Q: How can a binder cover exposed greasy side chains when charged residues and polar loops lie all around them? That is the problem at this site on the tape measure chaperone from Ermolyevavirinae.

The target sequence is: MLFEALDKYFDKQNGFSKSKYLKMCAQLGETPDPKRIPVDFSDFPSLVKDAIEIYNRLGDRFTSTDLGPLYIGKDLNTLDLFYNVYQINDMEDRKLVMEVIQHVDSKMVKKAVSKWNTEAKKIKAKAKHR

The starting minibinder, 90 residues long, is: SAEMQYLKNLATDIVYGGYTEPAAREIKEAVAQARPESRRRVMELFRIAISLFEDDLAEAGGDSPELKETIRQLRRLLADLEAIDAALNS

Folding the sequences together gives this model.
């Protein structure tokens, strides 16, 4: 449930907020599809919202490749600093924050690698047609 | 109807997932084979979605290249669907 909601939140590209999706359905005279209802940031519990904020504030890491820099995820070495700043002191709370961040980080790295592989294939195809 | 639901799903996926040439081609093909009621409904969906994104752009003071591109792509697609519908009604 939580990780499904996180996936919906981070997969959104051009999508509406929840209120705009519901407004579109109302204007069309249609019942909202529960599977398509967007997840807004405000839908998350406070501790999960903190985790998302911390994730966004972590430094980005890249590795050099022949085709330029490739994104390899967030720098998690500063996580203890953010625990202290956000006053997240309970071990179970720290565990949940870590699990949220690791889940989102893994998802976003997979997306970046997938996009990279697509671009690499295009460059190889162009070179073959020369 | 199954036709109506299929077209709505394609349109909704474009609105939320973004414009791609394969998705645009698929929905244009589907509209070309659809009944007038289904074509009208899909075009209405895009008109409403565009209007809602235009509201977002206005709230941003016109300072969103991403929203501008989204609106441009959807307007182009809607124009293509309108042309298909007009050709089928002639």
């Amino acid at each position: 449930m939580l990780f499904e909601a996180l996936d919906k939140y981070f997969d959104k590209q051009n999508g509406f907020s929840k209120s705009k999706y519901l407004k579109m359905c109302a204007q069309l005279g249609e019942t909202p599809d529960p599977k398509r209802i967007p997840v807004d940031f405000s839908d998350f519990p406070s501790l999960v919202k903190d985790a998302i904020e911390i994730y966004n504030r972590l430094g980005d890491r890249f590795t050099s490749t022949d085709l330029g820099p490739l994104y390899i995820g967030k720098d998690l070495n500063t996580l203890d600093l953010f625990y202290n700043v956000y006053q997240i002191n309970d071990m179970e709370d720290r565990k949940l924050v870590m699990e949220v961040i690791q889940h989102v980080d893994s998802k976003m790295v997979k997306k970046a690698v997938s996009k990279w592989n697509t671009e690499a294939k295009k460059i190889k195809a162009k070179a073959k047609h020369r | 109807s199954a036709e109506m639901q299929y077209l709505k799903n394609l349109a909704t996926d474009i609105v939320y997932g973004g414009y791609t040439e394969p998705a645009a081609r698929e929905i244009k093909e589907a509209v070309a084979q659809a009944r007038p009621e289904s074509r009208r409904r899909v075009m209405e969906l895009f008109r409403i979605a565009i209007s809602l994104f235009e509201d977002d752009l206005a709230e941003a003071g016109g300072d969103s290249p991403e929203l501008k591109e989204t609106i441009r792509q959807l307007r182009r697609l809607l124009a293509d669907l309108e042309a298909i519908d007009a050709a089928l009604n002639s």

A: It has to suit both kinds of chemistry. Every structure and outcome here is computed, not measured. Each variant is compared with the parent, the best design so far.

Q: What does P22E do to binding?

A: Predicted binding holds steady, and the start remains the parent. The start has no reliable docked position, and the new glutamate in binder helix 2 finds no consistent partner.

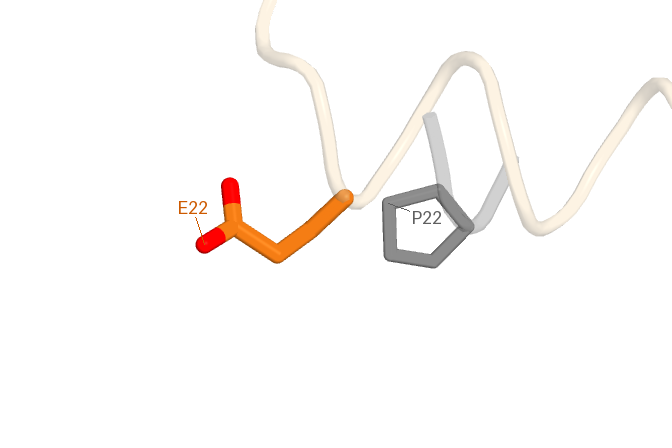
P22E, with no target residue near enough to draw; close-ups show old side chains gray, new ones orange and target residues blue. Only one of the repeated predictions is pictured each time, with dashes for its possible hydrogen bonds; some don't hold up in repeat predictions, and the text doesn't count them.

Q: Is R41Y expected to enhance or reduce affinity?

A: It is expected to enhance it. Where the arginine version has no clear placement, this helix 3 tyrosine rests against target L28 and E30 and hydrogen-bonds to E30. A ring with a polar tip plausibly suits a leucine beside an acid. This becomes the parent.

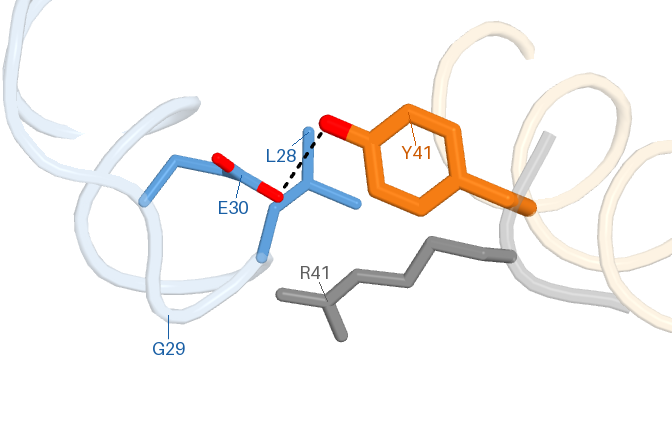
R41Y with target L28, G29 and E30.

Q: Verdict on T12E with I48Q?

A: Detrimental, by prediction. In the parent, T12 in helix 1 lies against target R36, and I48 in helix 3 against target M24, Q27 and L28. The variant has no dependable pose. Losing nonpolar contact may matter, but neither swap is isolated.

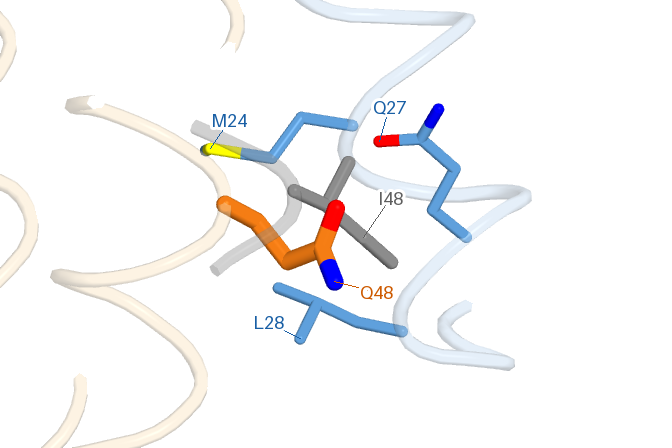
I48Q with target M24, Q27 and L28.

Q: Does F53M gain or lose affinity compared with the parent?

A: It loses predicted affinity. The helix 3 phenylalanine fits against target N14, F16 and K20, whereas methionine leaves the docking uncertain. A flexible chain may be a poor substitute for a flat ring.

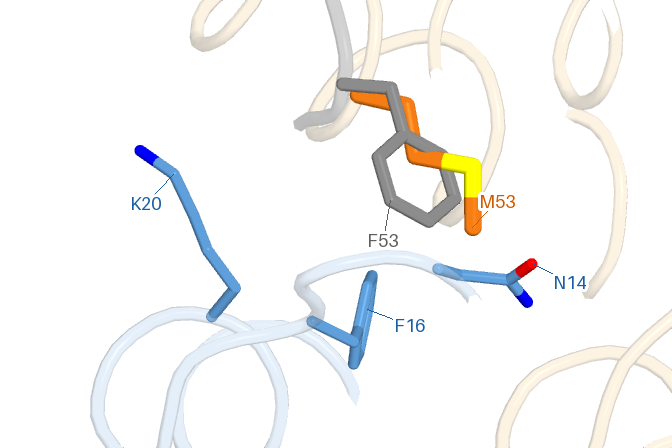
F53M with target N14, F16 and K20.

Q: What do N9Y and Y41K do to binding?

A: They weaken predicted binding sharply, leaving no convincing complex. The parent's N9, in helix 1, only grazes target R36, while its Y41 engages target L28 and E30. Lysine could in principle pair with E30, but lacks the ring's broad surface. Either swap could be responsible.

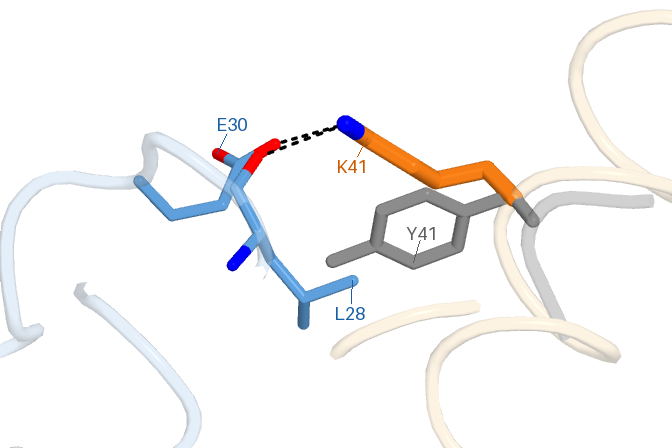
Y41K with target L28 and E30.

Q: Should F53L raise or lower affinity?

A: It is expected to lower it. Leucine is hydrophobic, yet no reliable arrangement replaces the ring's contacts with target N14, F16 and K20. Since methionine also falls short, aromatic shape seems to matter.

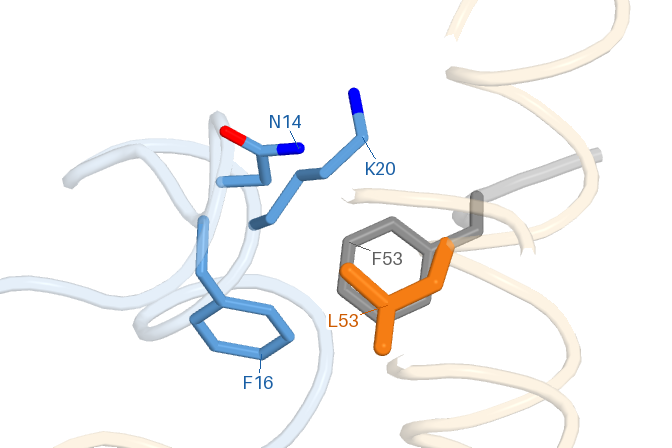
F53L with target N14, F16 and K20.

Q: And the verdict on I48L?

A: Predicted to be detrimental. Isoleucine nestles against target M24, Q27 and L28, and with leucine the binder's placement becomes doubtful. The two are isomers, so the position of the branch probably matters to the fit.

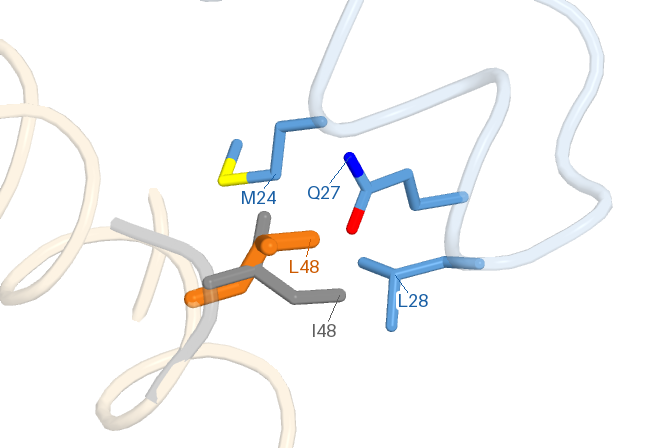
I48L with target M24, Q27 and L28.

Q: Does N9I with D13Q gain or lose affinity?

A: It loses a great deal of predicted affinity. Both helix 1 positions face target R36, which N9 brushes and D13 holds in a salt bridge. The variant does not dock convincingly. Removing the negative charge is a plausible cause, though N9I may contribute.

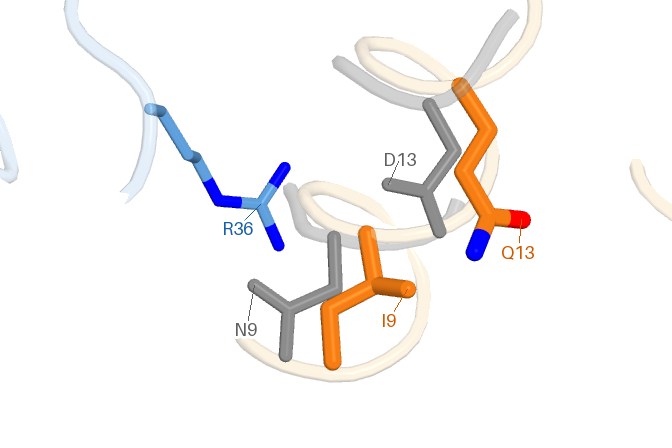
N9I and D13Q with target R36.

Q: What does N9Y do by itself?

A: It weakens predicted binding. Asparagine's light touch on target R36 gives way to an uncertain pose, perhaps because a ring crowds that spot. The loss is smaller than with Y41K included, suggesting that the lysine does additional harm.

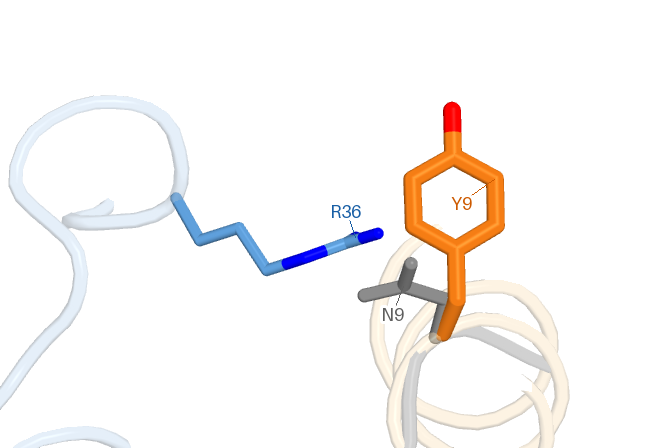
N9Y laid onto the parent's pose, with target R36.

Q: Is G18L expected to enhance or reduce affinity?

A: A reduction is expected. This loop glycine skims target Q13 and N14, while leucine makes no lasting contact. Binder V15 loses its backbone hydrogen bond to target N14, and binder Y16 trades its bond to the target K8 backbone for contacts with target Y21 and R36. Added bulk may shift this stretch.

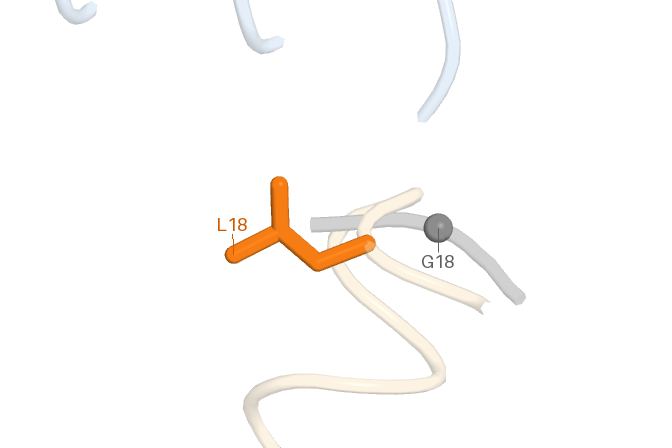
G18L, with the parent laid onto the new pose and no target residue near enough to draw.

Q: Verdict on V42F?

A: Neutral in the prediction, so the parent stays. Neither residue at this helix 3 position steadily contacts the target. Other contacts shift without net effect: binder F53 gains target G15, for example, while binder L45 loses target M24.

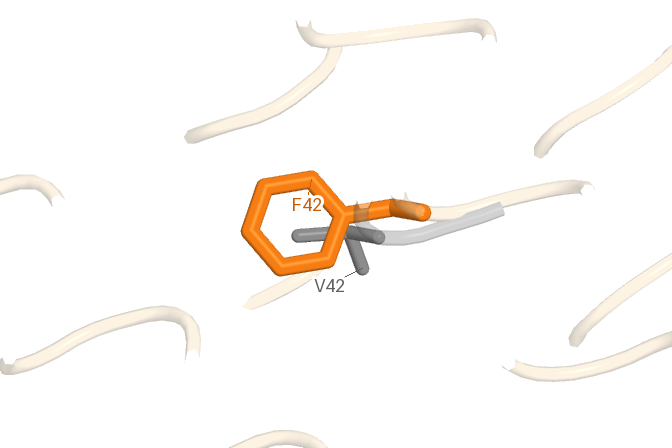
V42F, with no target residue near enough to draw.

Q: Does G17K with P22E gain or lose affinity against the parent?

A: It makes a large predicted gain, and both swaps carry forward. At the end of helix 1, G17 grazes target Q13, and K17 grazes target D11 too. Binder E22 just reaches target T118, where proline has no steady partner.

Nearby, binder V15 and Y16 gain backbone hydrogen bonds to target Q13, and Y16 gains packing on target D11, while binder V15 and F53 release target N14. Better backbone seating may explain the gain. P22E alone is neutral, which points toward G17K, but that comparison uses a different parent.

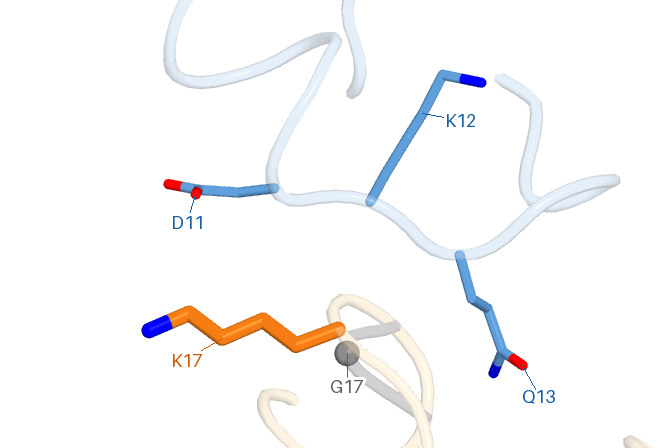
G17K with target D11, K12 and Q13.

Q: What does G18H do to binding?

A: It greatly weakens predicted binding. Histidine presses on target Q13 more than glycine does, but binder Y16 loses target D11, F16 and its bond to the target K8 backbone. As with leucine, a side chain here seems to dislodge that tyrosine.

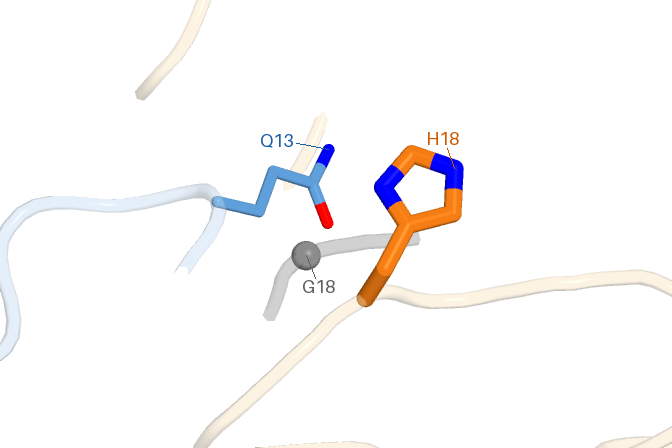
G18H with target Q13.

Q: Should E66D raise or lower affinity?

A: Neither is expected, and the parent stays. Both acids at this helix 4 position merely brush target N14, so shortening the chain apparently changes little.

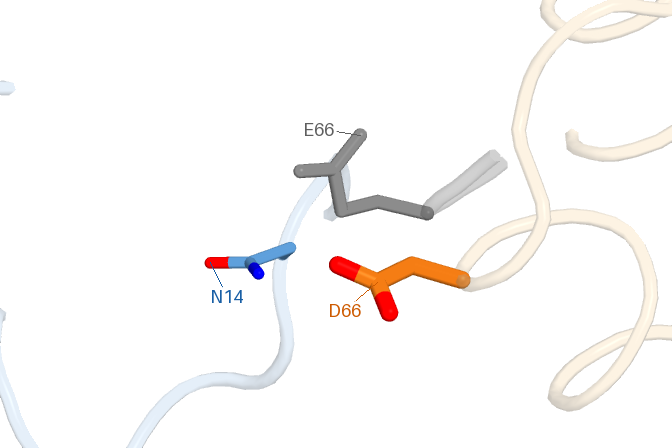
E66D with target N14.

Q: Verdict on Y16L with Y41R?

A: Detrimental, as modelled. Binder Y16, in helix 1, sits among target D11, K12, F16 and P38. Leucine keeps only P38 of these and meets target Y21 and R36, while hydrogen bonds to target Q13 disappear. Binder R41 still contacts target L28 and forms a salt bridge with E30. The new contacts apparently fail to compensate, though the swaps' effects cannot be separated.

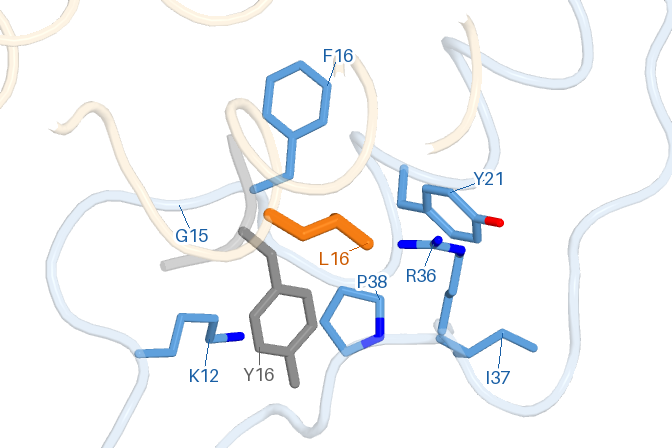
Y16L with target K12, G15, F16, Y21, R36, I37 and P38.

Q: Does D56S gain or lose affinity?

A: It gains predicted affinity and becomes the parent. The helix 3 aspartate pairs with target K20, whereas serine tucks against target G15 and hydrogen-bonds to its backbone. Binder E59 takes over the K20 salt bridge, binder L67 meets target N14, and the binder I14 backbone bonds to target Q13. The smaller residue probably lets the target loop settle closer.

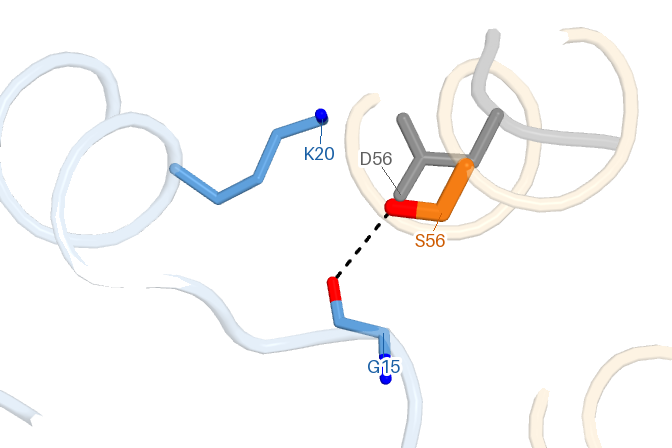
D56S with target G15 and K20.

Q: What do Y16E and L52D do to binding?

A: They weaken predicted binding severely, and no trustworthy pose remains. The parent's Y16 covers target D11, K12, F16 and P38, and its L52, in helix 3, lies along target K20, K23 and M24. Burying acids there is probably costly despite the nearby lysines, though each swap's share is unknown.

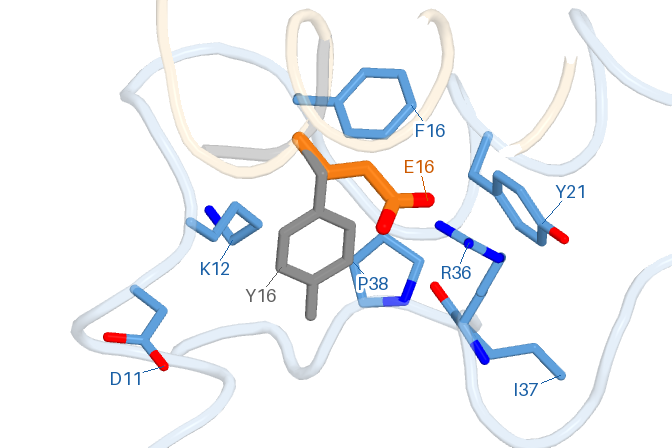
Y16E laid onto the parent's pose, with target D11, K12, F16, Y21, R36, I37 and P38.

Q: Is E59W expected to enhance or reduce affinity?

A: A large reduction is expected. This helix 3 glutamate pairs with target K20, and with tryptophan the docking is unresolved. Lost charge, added bulk or both could explain it.

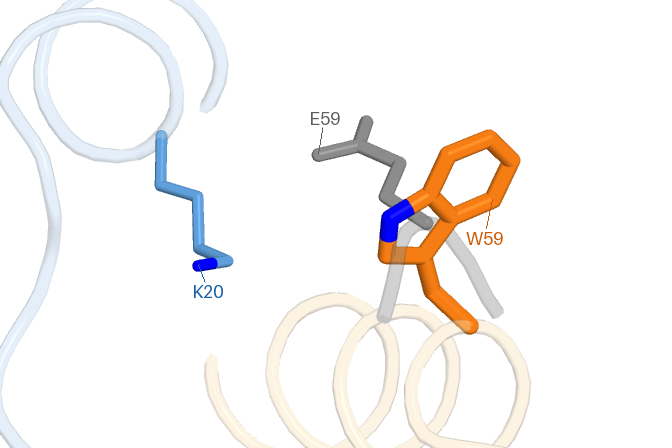
E59W with target K20.

Q: Verdict on K8N with Y41H?

A: Predicted to be neutral, so neither is kept. Binder K8, in helix 1, forms a salt bridge with target E30, and asparagine substitutes a hydrogen bond. Histidine preserves tyrosine's packing on target L28 and its bond to E30, while binder N9 gains packing on target R36. Similar chemistry seems to be enough.

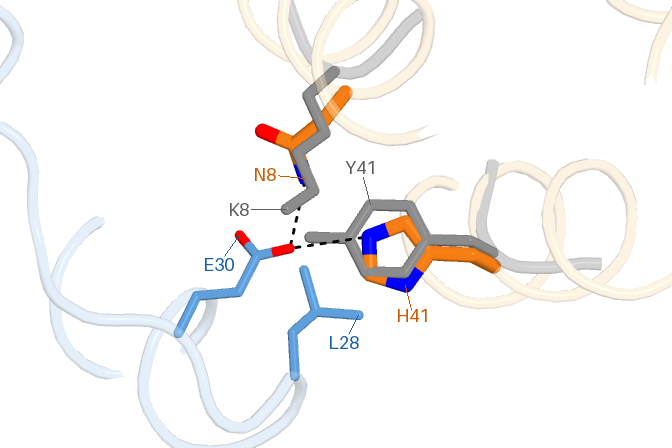
Y41H and K8N with target L28 and E30.

Q: Which design comes out best overall?

A: The one carrying G17K, P22E, Y41 from the R41Y swap, and D56S. It is predicted to bind far better than the start, with a confidently modelled interface.

Its sequence is: SAEMQYLKNLATDIVYKGYTEEAAREIKEAVAQARPESRRYVMELFRIAISLFEDSLAEAGGDSPELKETIRQLRRLLADLEAIDAALNS

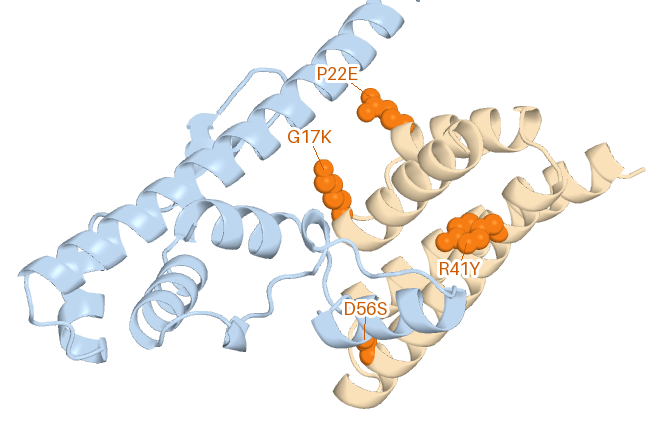
The whole final complex, with the target pale blue, the binder pale orange and side chains that differ from the start as orange spheres.

Q: What does this target want from a binder?

A: The predictions favor closely fitted nonpolar contacts: binder L45, I48 and L52 along the target helix bearing M24 and L28, and aromatic rings at binder 16 and 53 against target F16. Binder 41 suits a ring that can hydrogen-bond to target E30.

Around these, they favor acids at binder 13 and 59 for target R36 and K20, and a hydrogen-bond donor at binder 8 for target E30. A small serine at binder 56 fits against target G15, while the backbone of binder 14 to 16 and binder T70 hold target Q13. Binder K17 and E22 are favored as a pair.

They argue against bulk at binder 9 and 18, replacing the ring at 53, introducing acids at 16 and 52 together, and putting tryptophan at 59. At binder 48, even exchanging isoleucine for leucine costs predicted affinity.